Student: The target is an SMI1 / KNR4 family (SUKH-1) protein from Pedobacter.

Its sequence: MSRSLFAKKDIEELLHLLKRRKARVEHVDEVPVSDVHYLMYISAYEGVEVTPDIELFGYEKALKENRYIEENYPDLSLSLWMIGSSGQGDGWFLDRNSGFILFYDHDQGEYNEKSGFLSFQIGFLEFIQAAFLFQEFESLLEEDHSVEESEKLLKIGLDAINPIIFDLYPYKY

The starting binder: RRRRRLRRRLFRFLQRALGLSHSEVARALFAAKRRGESDDDVFRDLARRAAARGDDAAFDEFEALR

Here is the predicted structure of the unmutated complex.
């Protein structure tokens, strides 16, 4: 257990927070991304709701959701891979070319062009590091801690991962 | 602020209670937007469907957040 709130977690610490699959996925050939941390995650760990705003799909769900995208939005499927969702219907993606995390706000309506996807300019490792900091933030709010004070701590932690994250994150408290 | 956060939690709860995929939820939201309907109209439909399956808590939570 981490003793410091909002401390950046290395990969070993993150893996302790995840639930392992009963059976490792032997061949991830159907996952068309090269991010080594995502491939480690998707092959060996179950999906998880880190916060209500960040669910990370497990292998079978990721394939099912991306089959839908491939069938209905084939041009977009060539450049992006959906990795998760939010509790208000928004989507989290990896850009297959850059390896960056993308976000799609459902309020824009049906998927259309890639320009509608917001790039966080971070990869999967930094994204999951941030996700668990947001989880800590959610816990403080559930315990009725000050939003302003908790947000200051969160920002410091997110800035230690990558300073772009705090301002780009779509959900304000 | 607390209300918006609770709505996101409730929507996730409804999605899971009904066993809906993300694509199914997104399709409903996109269709509602094409019809000029709001996210609340989609939420209300999900809450009613959950109540029809015997999950009255989901409907009660939706009504409390209205």

Tutor: All structures and binding effects discussed here are predicted by computation, not measured.

Student: What does the first step, R2→G/R8→F/R12→T, do to the binder?

Tutor: It ranks far worse than the start, which remains the reference. The arginines form salt bridges to target acids: R2 to D144, R8 to D53, and R12 to E49 and E55. Their replacements make little or no contact. Charge pairing and packing disappear together, so the loss cannot be pinned on either, or on any one edit.

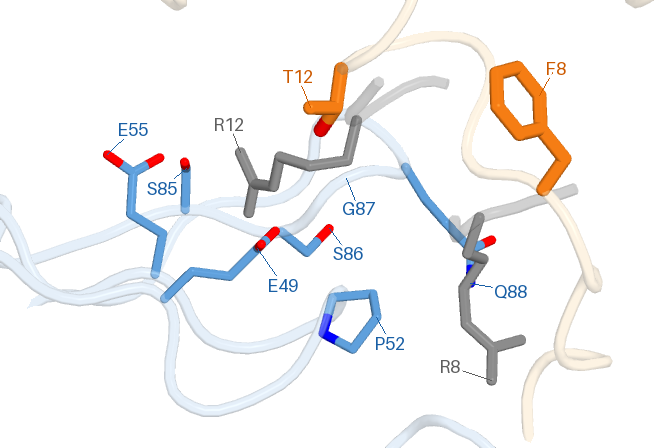
R12→T and R8→F, with old side chains gray, new ones orange, and target residues, including E49, E55 and Q88, blue. Dashes in these pictures mark polar contacts in a single prediction; the description keeps to bonds found in a majority of the models.

Student: What about R9→K/R12→Q/K33→G?

Tutor: That comes out far behind in the prediction. K9 keeps the positive charge but not arginine's salt bridges to target E138 and E142. Q12 offers only a hydrogen bond to target E49, and G33 has no side chain to pair with target D107. The binder also shifts on the target.

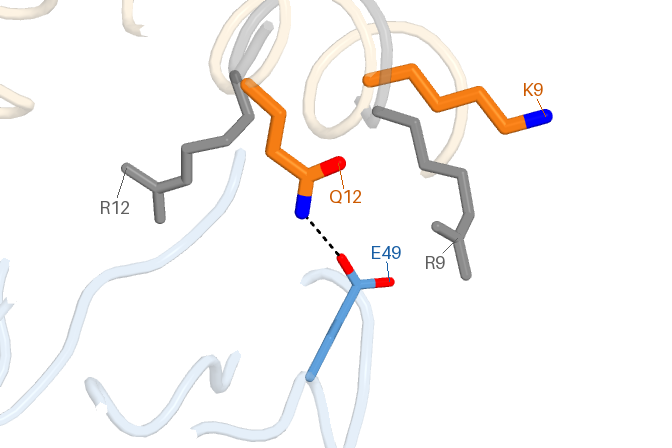
R12→Q and R9→K with target E49, the old binder laid onto the new pose.

Student: And R8→L/R12→K/H22→R?

Tutor: It also ranks far worse. The reference has binder H22 lying against target M82, S85 and G89, where arginine might fit poorly. But the edited binder cannot be placed reliably, so there are no new contacts to check that idea against.

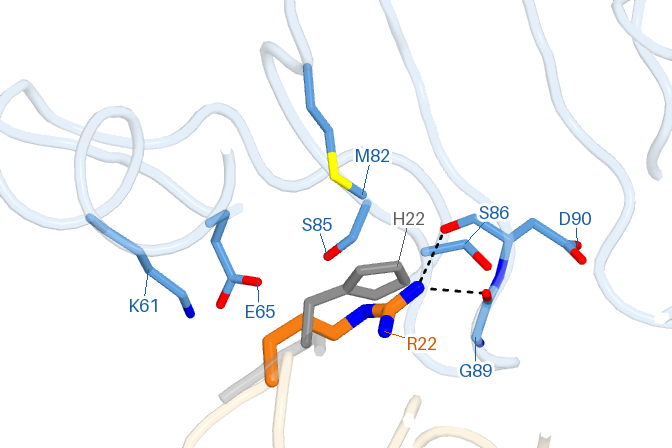
H22→R with target E65, M82, S85 and G89.

Student: How does A26→Q fare alone?

Tutor: It ranks worse. Alanine has no lasting contact, whereas glutamine hydrogen-bonds to the target's Y111 and G89 backbone. Those gains do not explain the result. Perhaps fitting a larger polar group here costs more than its bonds return.

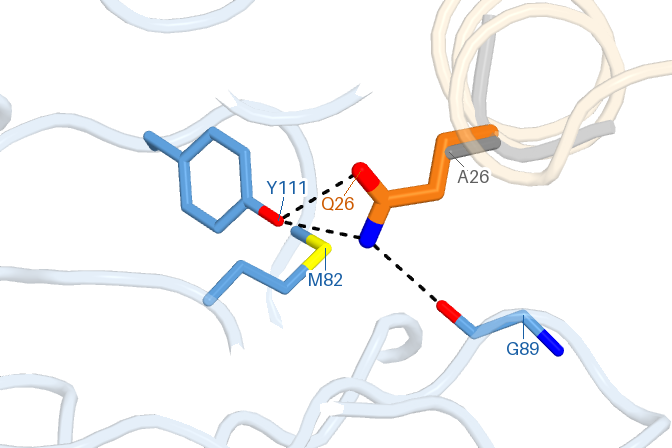
A26→Q with target M82, G89 and Y111.

Student: What happens with F11→R/H22→P/F30→W?

Tutor: This step comes out ahead and becomes the reference. W30 still rests against target G109, E110 and Y111, and adds hydrogen bonds to the backbone of H106 and G109; unlike phenylalanine, tryptophan has a ring NH to donate. P22 nestles against target F57, K61, E65 and S85, while R11 trades phenylalanine's packing for a hydrogen bond to target Q88. Any of these could contribute.

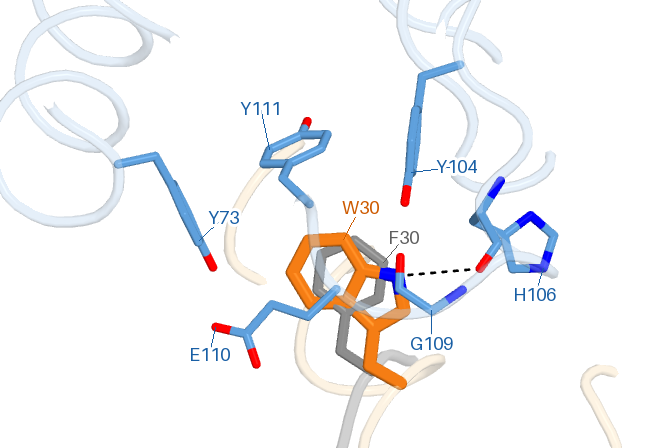
F30→W with target H106, G109, E110 and Y111.

Student: What does D39→W do on that background?

Tutor: The design falls behind in the prediction. Tryptophan removes a negative charge near target D107, keeps a hydrogen bond to H106 and reaches Q88. That all looks favorable, so the contacts leave the loss unexplained. The binder keeps D39.

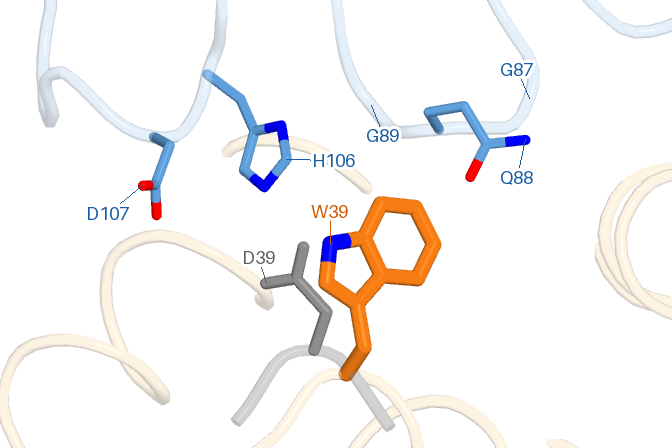
D39→W with target Q88, H106 and D107.

Student: How about R1→M/L20→V/V25→L?

Tutor: It ranks better, and all three edits enter the reference. M1 touches target V147 and Y173 as arginine does, and position 20 stays out of steady contact. The longer L25 settles against target G89, which valine only grazes. That closer fit is a plausible cause, though it is not isolated.

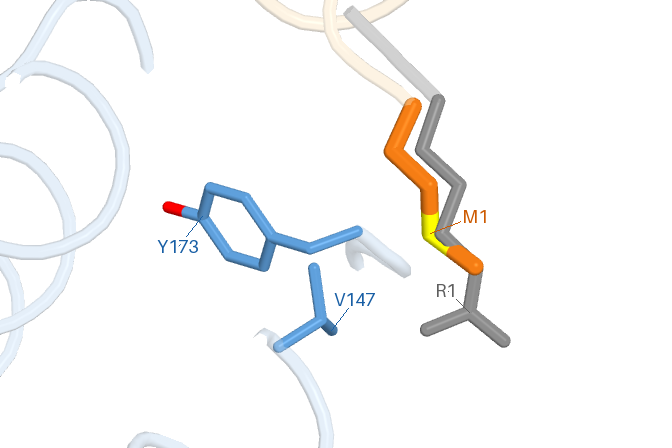
R1→M with target V147 and Y173.

Student: And R2→N/R5→H/Q15→Y?

Tutor: Together they come out far behind. Binder positions 2 and 5 lose their salt bridges to target D144 and E142, and binder R9 loses its bridge to target E138. H5 hydrogen-bonds to that glutamate instead, while Y15 leans on target G87 without glutamine's hydrogen bond. Reduced charge pairing may be part of the cost.

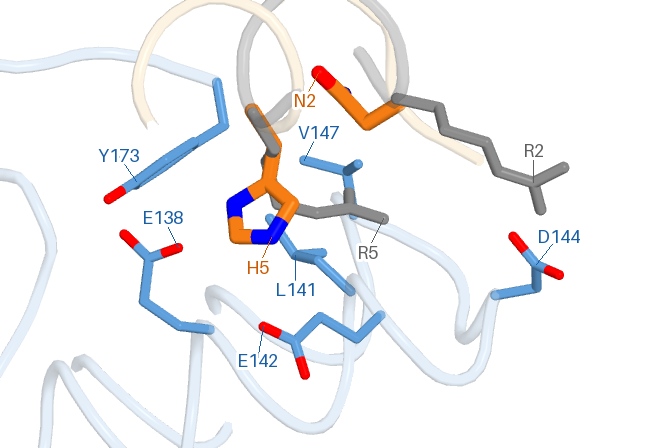
R5→H and R2→N with target E138, E142, D144 and Y173.

Student: Where does R11→F/P22→G/S23→D land?

Tutor: Far behind the reference, with no dependable placement on the target. In the reference, binder S23 hydrogen-bonds to target E65, so aspartate could put like charges side by side. Glycine also removes the proline ring's packing surface. Both explanations are inferences from the old contacts.

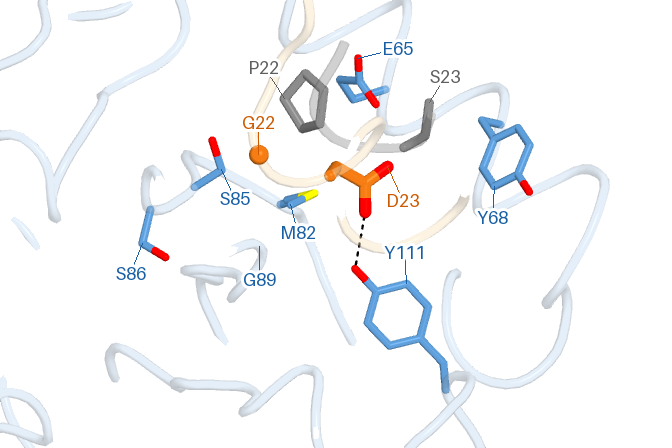
S23→D and P22→G with target E65, Y68 and S85.

Student: What follows from R12→S/R27→V/F43→T?

Tutor: The binder ranks far worse. Serine keeps a hydrogen bond to the backbone of target P52, but loses arginine's salt bridges and its packing across E49, P52, S86 and G87. V27 only brushes target Y68, and T43 has no stable target contact. Removing phenylalanine might also disturb the binder's own fold.

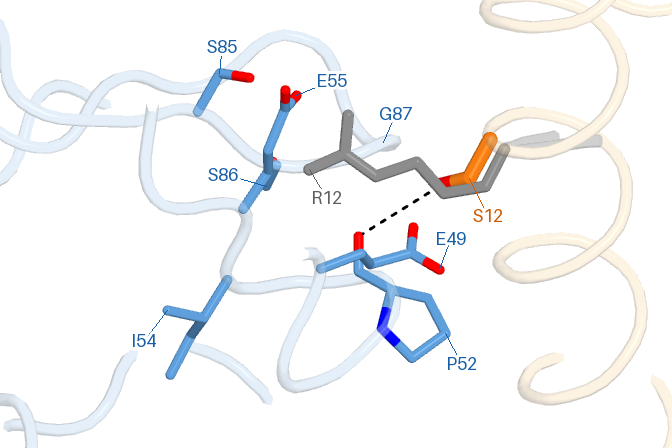
R12→S with target E49, P52, E55 and G87.

Student: What about R5→Y by itself?

Tutor: It comes out ahead, giving a new reference. Tyrosine replaces the salt bridge to target E142 with a hydrogen bond and lies against E138, E142 and Y173. Here the credit belongs to a single edit. A large ring with a polar tip seems to suit this patch; the smaller histidine appears only alongside other edits, so it is not a clean comparison.

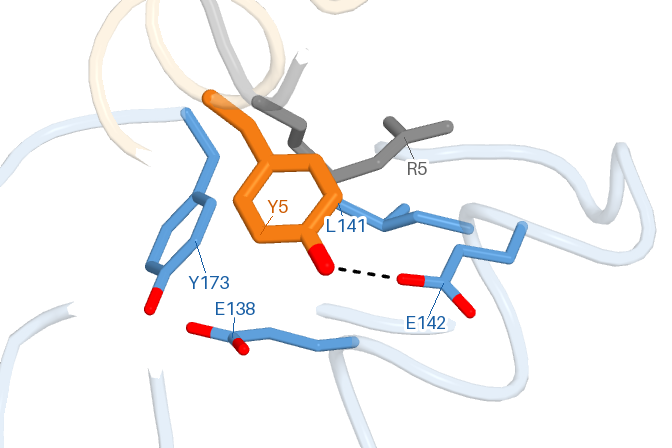
R5→Y with target E138, L141, E142 and Y173.

Student: How does R8→L/R9→K/P22→H compare?

Tutor: It ranks worse. L8 still touches target D53 and Q88 but cannot form the salt bridge, and K9 stays against target P52 while losing E142. H22 recovers its starting contacts. Binder R4 takes over the pairing with target D53, apparently without making up the difference.

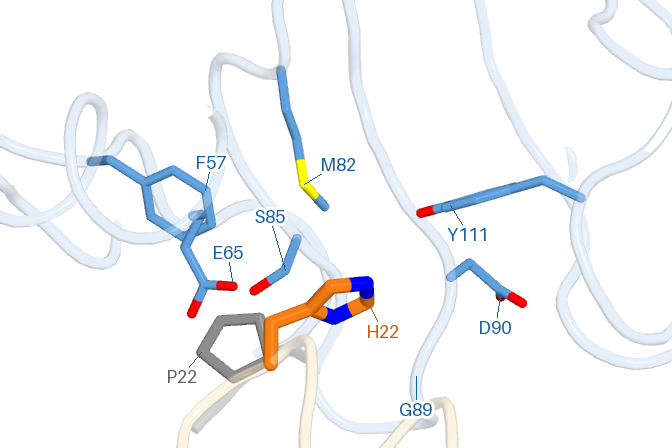
P22→H with target F57, E65, M82 and S85.

Student: And R2→F/S23→L/L25→G?

Tutor: That step falls far behind, and the binder's position becomes uncertain. Leucine lacks the hydroxyl that S23 offers target E65, while glycine removes the side chain covering target G89 and may loosen the helix. Without a trustworthy structure, these remain possibilities.

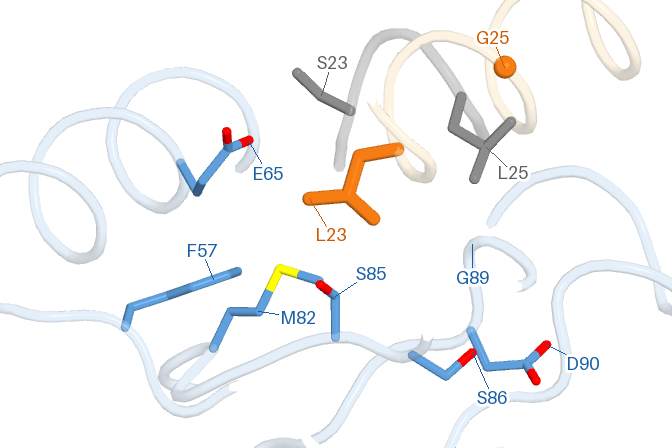
S23→L and L25→G with target E65, M82 and G89.

Student: What does R12→M do alone?

Tutor: It ranks about level with the reference, which keeps R12. Methionine loses the salt bridges to target E49 and E55, yet stretches along E49, P52, S86 and G87. This suggests that charge is dispensable here if a long side chain preserves the packing, which threonine, serine and glutamine do not in their steps. Lysine is long too, but its companion edits obscure its own effect.

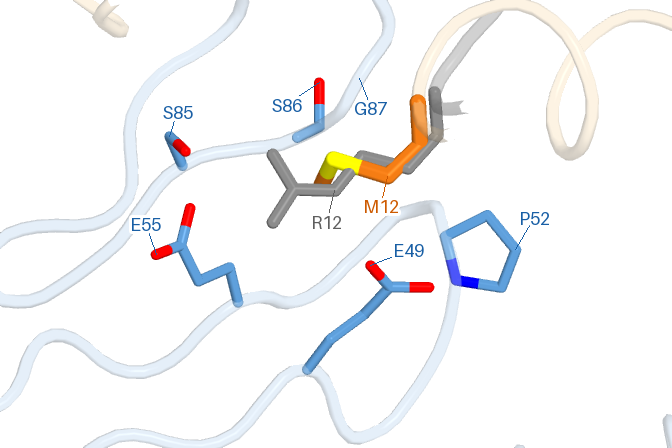
R12→M with target E49, P52, E55 and G87.

Student: What comes of M1→S/R9→K/Q15→S?

Tutor: It comes out far behind, with no reliable bound arrangement. In the reference, binder M1 and Q15 have little or no target contact, while R9 pairs with target E142. That makes R9→K the natural suspect, although the serines could matter too.

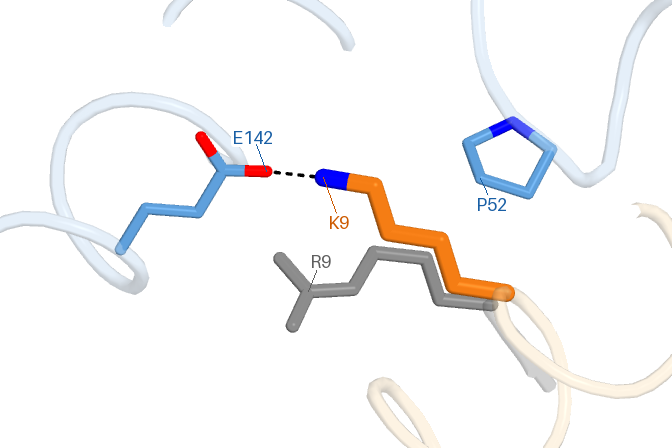
R9→K with target P52 and E142.

Student: How about R8→D/R16→E/R27→S?

Tutor: This ranks worse. Salt bridges give way to like charges, with D8 near target D53 and E16 near target E49, so repulsion is a likely contributor. S27 swaps arginine's packing against target Y68 for a hydrogen bond.

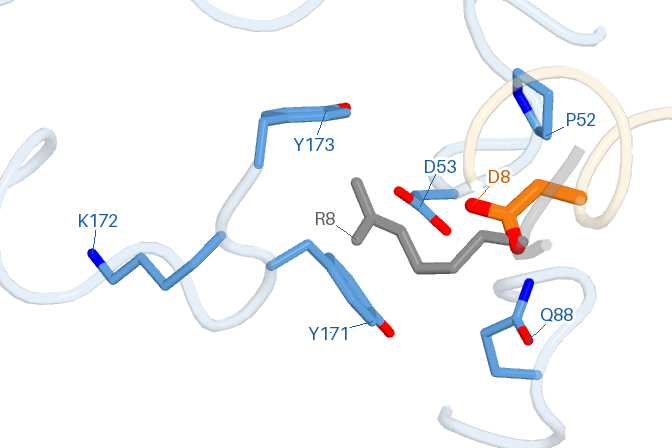
R8→D with target P52, D53 and Q88.

Student: And R12→Q/P22→A/F43→V?

Tutor: The prediction puts it far behind. Q12 only skims target E49. A22 bonds to target E65 through its backbone but lacks proline's packing, and V43 loses what little target contact phenylalanine has. The binder shifts, and its Y5 loses target E138, so the effects extend beyond the edited sites.

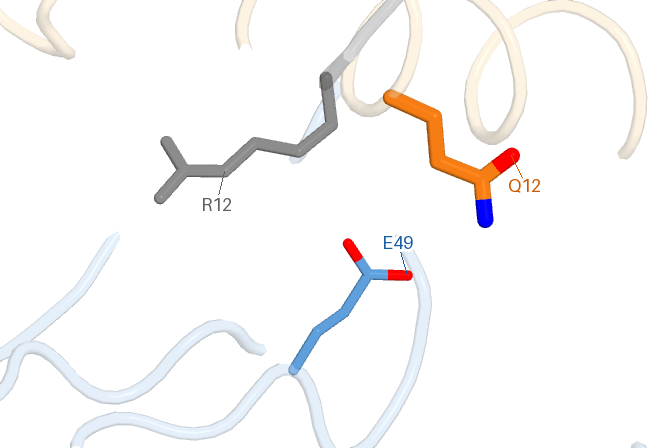
R12→Q with target E49, the old binder superimposed on the new pose.

Student: Which design is best overall?

Tutor: The reference reached with R5→Y, which ranks far better than the start and has a confidently predicted interface. It carries R1→M/R5→Y/F11→R/L20→V/H22→P/V25→L/F30→W.

Its sequence: MRRRYLRRRLRRFLQRALGVSPSELARALWAAKRRGESDDDVFRDLARRAAARGDDAAFDEFEALR

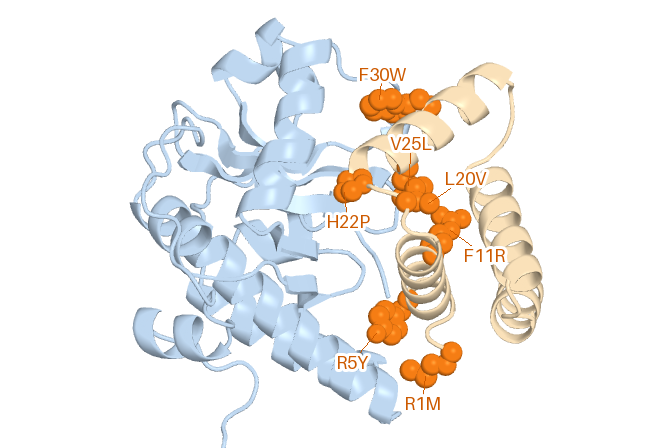
The final complex, with the target pale blue, the binder pale orange, and side chains that differ from the start as orange spheres.

Student: What does this target want from a binder?

Tutor: The predictions favor a first helix that combines positive charge with close packing. Binder R8, R9 and R16 pair with target D53, E142 and E49, respectively. Position 12 suits a long side chain lying across target P52 and G87, either arginine or methionine. Position 5 does better with tyrosine than with arginine, despite the nearby acids.

On the second helix, they favor P22 against target F57 and K61, S23 bonding to target E65, L25 over target G89, and W30 along the target's H106 to Y111 loop, with K33 pairing with target D107. These preferences, like those at positions 8, 9 and 16, come from combined edits and are less certain individually.

The predictions argue against acids facing target D53, E49 or E65, short side chains at binder position 12, lysine at 9, and glycine in the second helix's contact positions. Extra contacts alone are no guarantee either: A26→Q and D39→W both add some, and both rank worse.